# Mutations in an antibody Fv against an ATP synthase delta/epsilon domain protein

The target was a bacterial ATP synthase F1 complex delta/epsilon subunit N-terminal domain-containing protein.

Target (residues unprefixed): MIIKLVLPYRTILDQPVDKISAPGTEGHFQVLPRHIDVVWSLQPGIMTLTSDNLETYYAIQRGTLVKEGDTVYVSTLQAVKGESLEKLHQTLSENYQQQDEREKKANDVLVKLETDTIRRFMEIES

Starting Fv (heavy chain H:, light chain L:, each numbered sequentially): VH: QVQLVQSGAEVKKPGASVKVSCKAFGYTFTDYYMHWVRQAPGQGLEWVGWIDLGNGQTRYAQKFQGRVTMTRDTSISTAYMELSRLRSDDTAVYYCARQGIEYSTGLDSWGQGTMVTVSS VL: DIQMTQSPSSVSASVGDRVTIACQASQYISSFLNWYQQRPGKAPQLLIYKASNLQSGVPSRFSGSGSGTDFTLTINSLQPEDFATYYCQQSYSRRLTFGGGTKLEIK

Here is the predicted structure of the unmutated complex.
Amino acid sequence: MIIKLVLPYRTILDQPVDKISAPGTEGHFQVLPRHIDVVWSLQPGIMTLTSDNLETYYAIQRGTLVKEGDTVYVSTLQAVKGESLEKLHQTLSENYQQQDEREKKANDVLVKLETDTIRRFMEIES
Amino acid sequence: QVQLVQSGAEVKKPGASVKVSCKAFGYTFTDYYMHWVRQAPGQGLEWVGWIDLGNGQTRYAQKFQGRVTMTRDTSISTAYMELSRLRSDDTAVYYCARQGIEYSTGLDSWGQGTMVTVSS
Amino acid sequence: DIQMTQSPSSVSASVGDRVTIACQASQYISSFLNWYQQRPGKAPQLLIYKASNLQSGVPSRFSGSGSGTDFTLTINSLQPEDFATYYCQQSYSRRLTFGGGTKLEIK
């Protein structure tokens, strides 16, 4: 299975992948090579790529995931490679403890969703 | 200008270890993978492994699993490859090579090579 | 591991000739194949990435084609500086493998 991670003006990933875990608007979902063709709406969160038993993490914005045959296109407004789930969990915990009401309630909702996602993936191990 | 500068030639006895360094210039070190590739005299290229310079994750060729360790020091933009329990057939030039920022762009910059000679 | 088989192992050709080098993978690798040139006494240099994309600064007489398991490097109008050994390399697996090399000699 091939992933192509596409930003508005460039492709930043074009590589083999064994499994994709992504933040759908209805919850996290996984895409495997032999799954049927699908279209998913993405919310801001963490996408996890698994290849040869190695996990890599990307913080992505709103977007769309389209699986067409052996290729998965992930289109998003912004994507940043993460170092580890543990470090991202630390960042979310620090931001949560320092909660600023002047910042939008949307950040609080996003942090809670991402924290639940991180907890789930930490259980699987990388 | 991207440049990879490797440590000098080494002569070792069988059973010893060698540690080769590769210092990077002209780009953001932690954004890239570093590969190590060796070439025995008169032979082809052989992939040894890679390290993700950002997070330190590694993958090694099965042939070297258990004998090779790849590390980096991000404060001095330097990658290292250590090969232990050396044998005479480990005599080769060892190259460091940077993977391009996109996975599919291949090994776009190479060091000058480090000759490692293993002789009794 | 994915085995890469290059043919021929060596070829003699004249300046101005067209040369074709083949590379075959032991399993499907999509288009995740790169080509390198190594001149005598020098480090390898990337020529072509992802089967057909010419690396910046590489002359247009070089071209690559193929997908799946069968790949080709072509040099149109061979020049004296093309005297080198050529390697293919797959990156479909995270454990990279190289072909055995093709030595190009001037006749």

Every structure and binding effect here was computed rather than measured.

1. Per the model, binding after H:W50M moved neither up nor down appreciably, so the starting Fv remained the incumbent, the best design so far. In CDR-H2, H:Trp50 had rested against target Leu54, whereas methionine found no lasting partner. Hydrogen bonds appeared elsewhere, to Asp14, Gln15 and Glu55, and may have offset that loss.

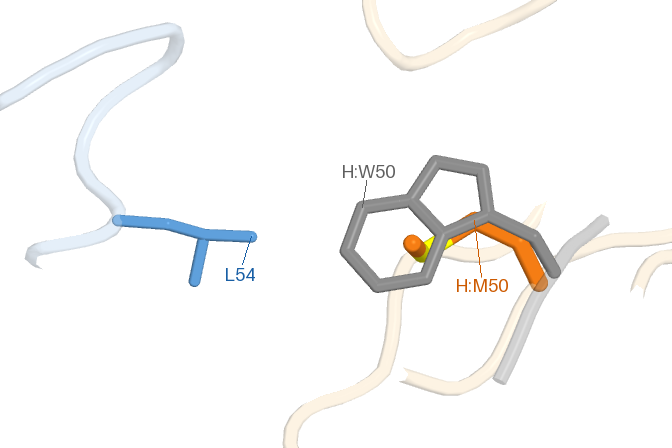
H:W50M beside target Leu54, with the old side chain gray, the new one orange and the target blue. Throughout, dashed lines are the polar contacts of just the one model drawn; a bond that most other predictions lack is treated as absent in the text.

2. When H:S104H and L:K50N were made together, predicted binding went down sharply. H:Ser104 in CDR-H3 had only grazed Asp14, while L:Lys50 in CDR-L2 had formed a salt bridge with it, despite lying near the like-charged Lys4. The mutant could not be placed reliably on the target. Added bulk and lost charge pairing were both plausible causes, but could not be separated.

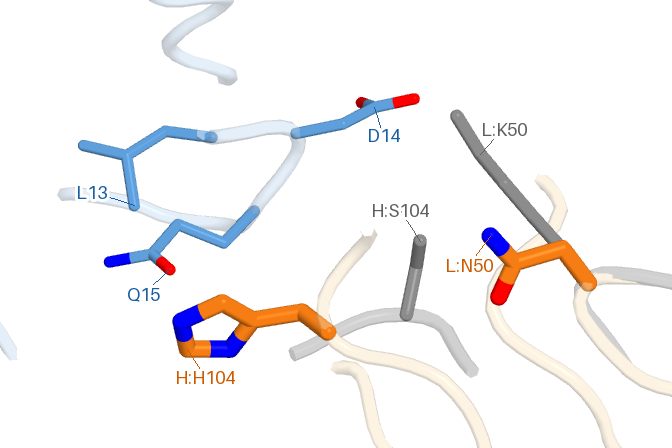
H:S104H and L:K50N laid onto the incumbent's pose, near target Leu13, Asp14 and Gln15.

3. For H:Y103I, the computed binding call was essentially unchanged, and the incumbent stayed. This CDR-H3 tyrosine had lain across Gln15 and Pro16. Isoleucine gave up Pro16 but kept Gln15 and hydrogen-bonded to it through its own backbone, while H:Ser104 reached the Asp14 backbone. Main-chain bonding apparently made up for the missing ring.

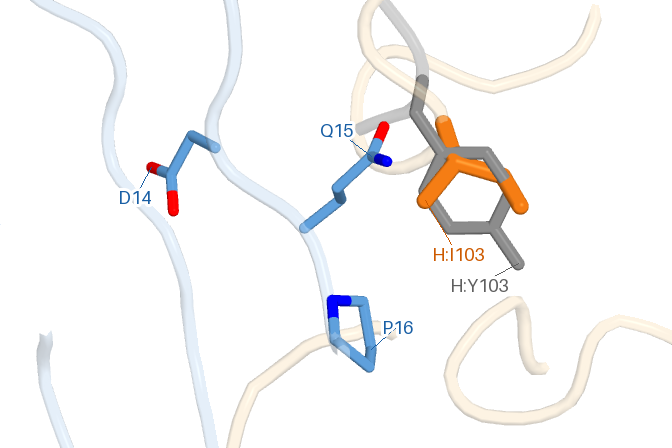
H:Y103I with target Asp14, Gln15 and Pro16.

4. Predicted affinity after H:E102D was greatly improved, and this mutant became the incumbent. The CDR-H3 glutamate had merely brushed Thr11 and Ile12. Aspartate settled against Leu13 and hydrogen-bonded to the Asp14 backbone. Further off, H:Tyr33 gained a hydrogen bond to Lys81, H:Asn55 met Glu83, and H:Gln57 bonded to the Glu55 backbone. Since the charge was the same, removing a methylene probably let the loop sit better against the target strand.

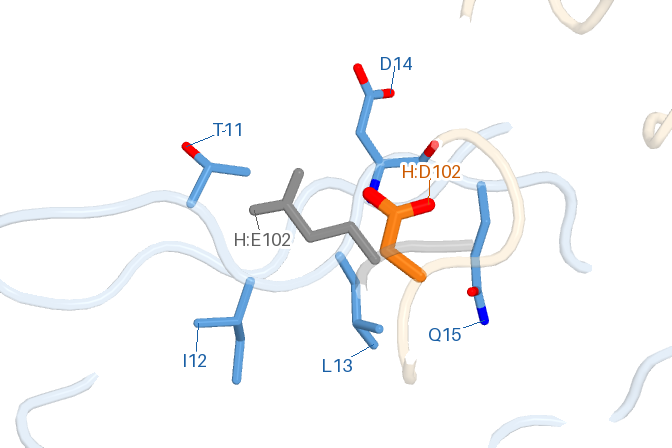
H:E102D along target residues Thr11 to Gln15.

5. The H:I101T mutant lost affinity in the model and was set aside. H:Ile101 in CDR-H3 had packed against both Leu13 and Lys81, and threonine held neither. A backbone hydrogen bond from L:Arg94 to target Asp52 also disappeared. Leucine and the aliphatic stem of lysine offer a greasy surface, which a smaller, polar side chain presumably covered poorly.

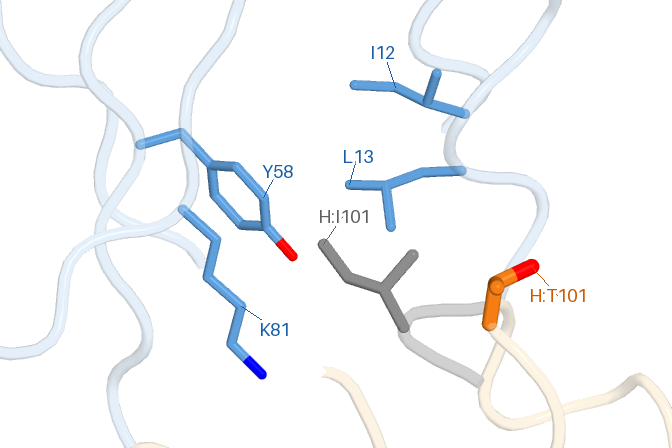
H:I101T among target Ile12, Leu13, Tyr58 and Lys81.

6. Modelled binding moved upward with H:G54L, which joined H:E102D in the incumbent. The CDR-H2 glycine had scarcely reached Glu83, but leucine lay along Lys81, Gly82 and Glu83, where a target strand runs into a loop. That added packing seemed to outweigh the loss of the backbone hydrogen bond from L:Arg94 to target Asp52.

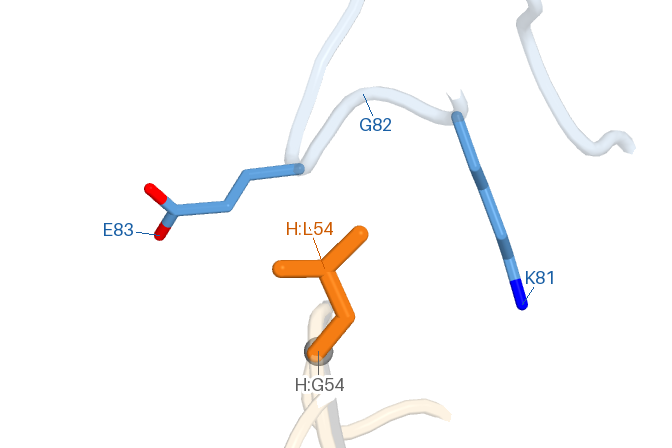
H:G54L with target Lys81, Gly82 and Glu83.

7. With H:D102L and L:R94K made together, predicted binding went down, and neither was kept. H:Leu102 contacted Thr11, Ile12 and Leu13 but lacked the aspartate's hydrogen bond to the Asp14 backbone. In CDR-L3, L:Lys94 retained target Asp52 and added Ser51. Although H:Ser104 gained a bond to Asp14, H:Tyr33 and H:Ile101 released Lys81, and H:Tyr103 lost its backbone bond to Gln15. The contacts cast more suspicion on the leucine, but neither mutation was tried alone.

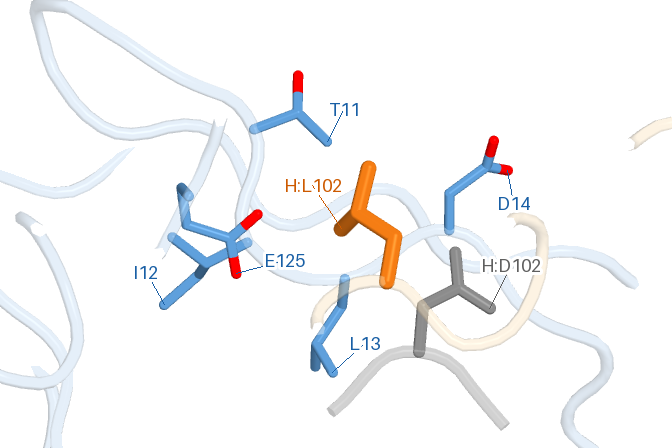
H:D102L near target Thr11 to Asp14 and Glu125, with the old binder laid onto the new pose.

8. For H:L54F, the model's call was much weaker binding than the incumbent's. Phenylalanine covered Lys81, Gly82 and Glu83 just as leucine had, but H:Tyr33 lost its hydrogen bond to Lys81 and H:Tyr103 its packing against Ser51. A rigid, flat ring may have reached this patch only at the expense of the fit elsewhere.

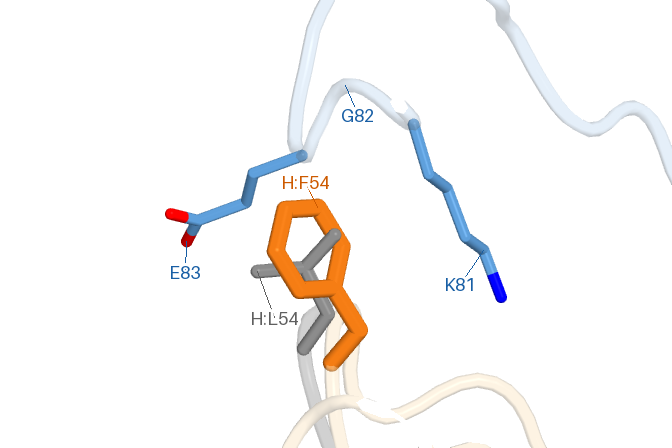
H:L54F with target Lys81, Gly82 and Glu83.

9. Computed affinity after H:S104N was greatly reduced. In the incumbent, the serine hydrogen-bonded to the Asp14 backbone and leaned on Gln15, whereas asparagine only skimmed Gln15. H:Tyr103 came away from Ser51, and L:Lys50 lost its bond to the Asp14 backbone. Disruption reaching both chains suggested that there was little room here for a larger side chain.

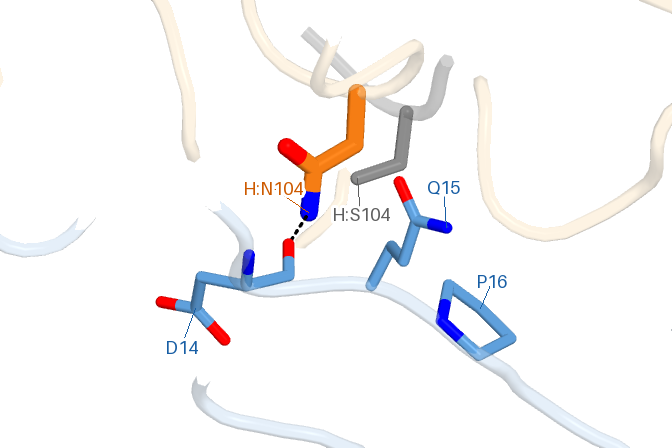
H:S104N with target Asp14, Gln15 and Pro16.

10. The H:L54Y mutant lost a great deal of predicted affinity. Tyrosine kept the leucine's contacts with Gly82 and Glu83 but not Lys81. The salt bridge from H:Arg59 to target Asp52 also broke, although L:Arg94 gained contacts with target Ser51 and Asp52. Again, a ring here appeared to unsettle other parts of the interface.

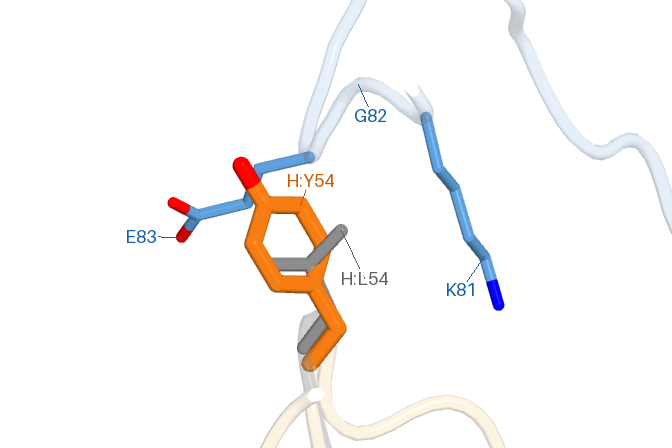
H:L54Y with target Lys81, Gly82 and Glu83.

11. Per the model, binding after H:L54H moved steeply downward. Histidine preserved the packing along Lys81, Gly82 and Glu83 and even added hydrogen bonds to the Lys81 and Glu83 backbones. The contacts did not explain the result, though it matched those for the other rings.

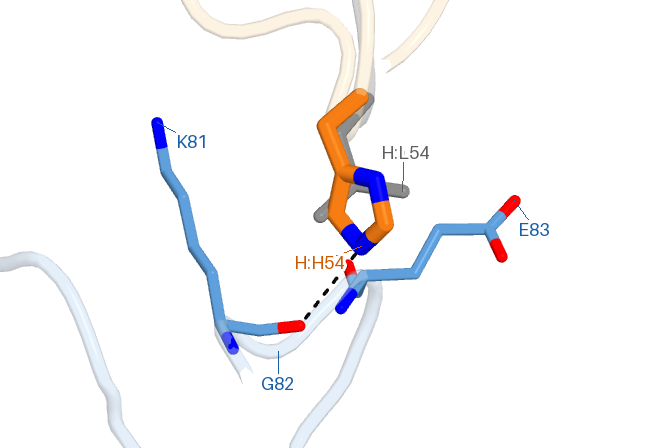
H:L54H with target Lys81, Gly82 and Glu83.

12. When H:L54H was paired with L:Y92F, expected binding fell far below the incumbent's. Histidine bonded to the Lys81 backbone but packed only against Gly82 and Glu83. In CDR-L3, phenylalanine sat against Pro16 as tyrosine had. Target Asp52 lost its salt bridge with H:Arg59 and gained a bond from the L:Arg94 backbone. Because histidine alone had already fared so poorly, the effect of removing the tyrosine hydroxyl remained unclear.

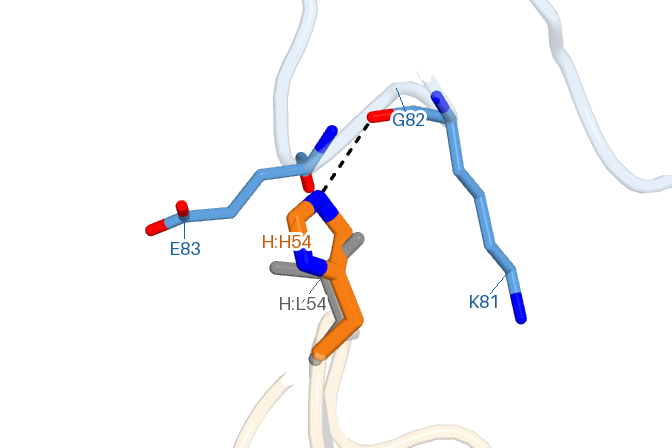
The H:L54H site beside target Lys81, Gly82 and Glu83.

13. For H:T58F with H:S104G, the computed call was improved binding, and both entered the incumbent. H:Thr58 in CDR-H2 had made no persistent contact, and phenylalanine only grazed target Leu54. Glycine gave up the serine's hydrogen bond and lightly touched Asp14 and Gln15, while packing against Ser51 passed from H:Tyr103 to L:Arg94. These contacts offered no clear explanation. Glycine may have eased a tight spot, but neither mutation could be credited alone.

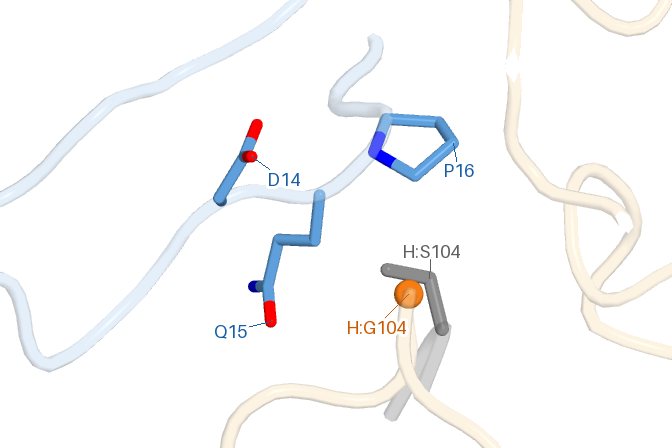
H:S104G with target Asp14, Gln15 and Pro16.

14. Predicted affinity after H:Y33F and H:D52K was severely reduced, and no dependable binding arrangement emerged. Both original residues had engaged Lys81, H:Tyr33 from CDR-H1 by a hydrogen bond and H:Asp52 from CDR-H2 by a salt bridge. The pair of mutations removed the hydroxyl and reversed the charge, probably making the site hostile to the target's lysine, though their separate shares were unknown.

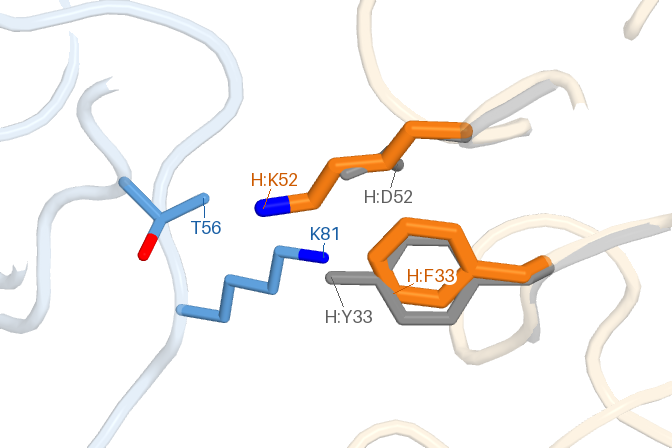
H:D52K and H:Y33F laid onto the incumbent's pose, near target Thr56 and Lys81.

15. The L:S91E mutant suffered a large loss of modelled affinity. Serine and glutamate alike made only glancing contact with Pro16 from CDR-L3. The changes were in CDR-H3, where H:Ile101 left Leu13 and H:Tyr103 lost its hydrogen bonds to Ser51 and the Pro16 backbone. The longer, charged side chain likely acted indirectly, by disturbing that neighbouring loop.

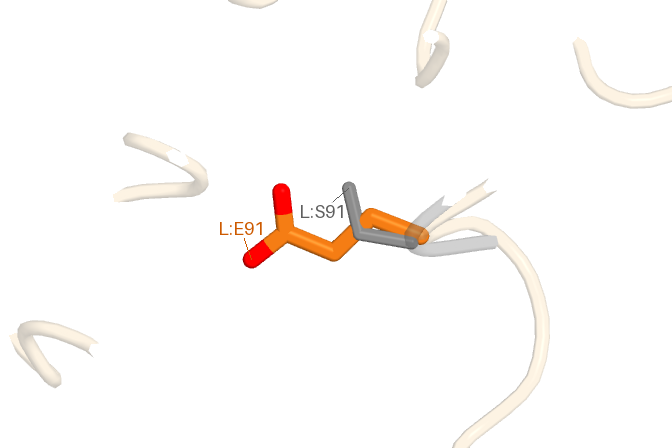
L:S91E, with no target residue close enough to be drawn.

16. With H:L54G and H:D102E, which restored the starting residues at both positions, predicted binding moved far downward. The leucine's packing along Lys81 to Glu83 and the aspartate's hold on Leu13 and Asp14 vanished, and neither replacement made stable contact. The Fv shifted, bringing H:Arg59 and L:Arg95 against target Asp52, while H:Tyr33 and H:Asp52 let go of Lys81 and H:Asn55 left Glu83. This agreed with the earlier single mutants.

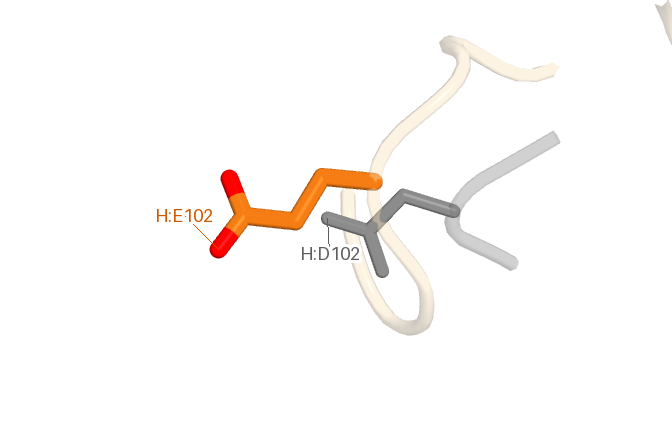
H:D102E, with the old binder laid onto the new pose and no target residue near enough to be drawn.

The best design overall was mutant 13, which carried H:G54L, H:T58F, H:E102D and H:S104G. It was predicted to bind far better than the starting Fv, and its interface was modelled with confidence.

Final Fv: VH: QVQLVQSGAEVKKPGASVKVSCKAFGYTFTDYYMHWVRQAPGQGLEWVGWIDLLNGQFRYAQKFQGRVTMTRDTSISTAYMELSRLRSDDTAVYYCARQGIDYGTGLDSWGQGTMVTVSS VL: DIQMTQSPSSVSASVGDRVTIACQASQYISSFLNWYQQRPGKAPQLLIYKASNLQSGVPSRFSGSGSGTDFTLTINSLQPEDFATYYCQQSYSRRLTFGGGTKLEIK

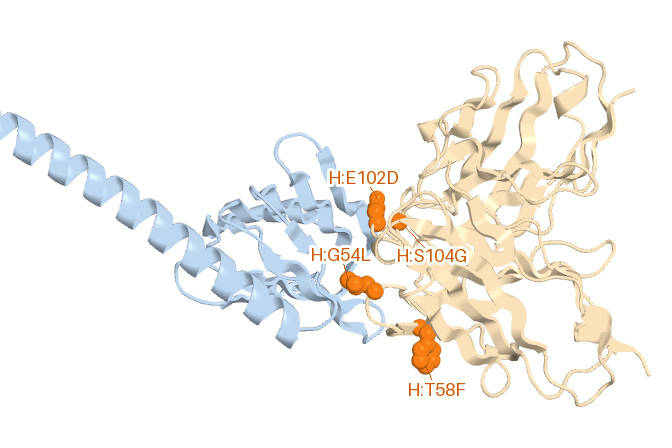
The final complex, with the target pale blue, the binder pale orange and the side chains that differ from the start as orange spheres.

Along the target strand from Leu13 to Pro16, the predictions favored a close-fitting CDR-H3. That meant hydrophobic H:Ile101, the short acid H:Asp102 rather than glutamate, and a small residue at H:104, where glycine was tried only alongside H:Phe58. L:Phe32 and L:Tyr92 supplied aromatic packing on the same strand, and L:Lys50 paired with Asp14.

Around Lys81 to Glu83, they favored aliphatic H:Leu54, with H:Tyr33 and H:Asp52 retained as polar partners for the lysine. H:Arg59 and H:Gln57 held the stretch from target Asp52 to Glu55. H:Trp50 and H:Tyr103 were more forgiving, accepting methionine and isoleucine respectively, at least in the starting Fv.

The predictions argued against rings or glycine at H:54, threonine at H:101, added bulk at H:104 and glutamate at L:91. On the less direct evidence of paired mutations, they also favored leaving the salt bridges to Asp14 and Lys81 intact.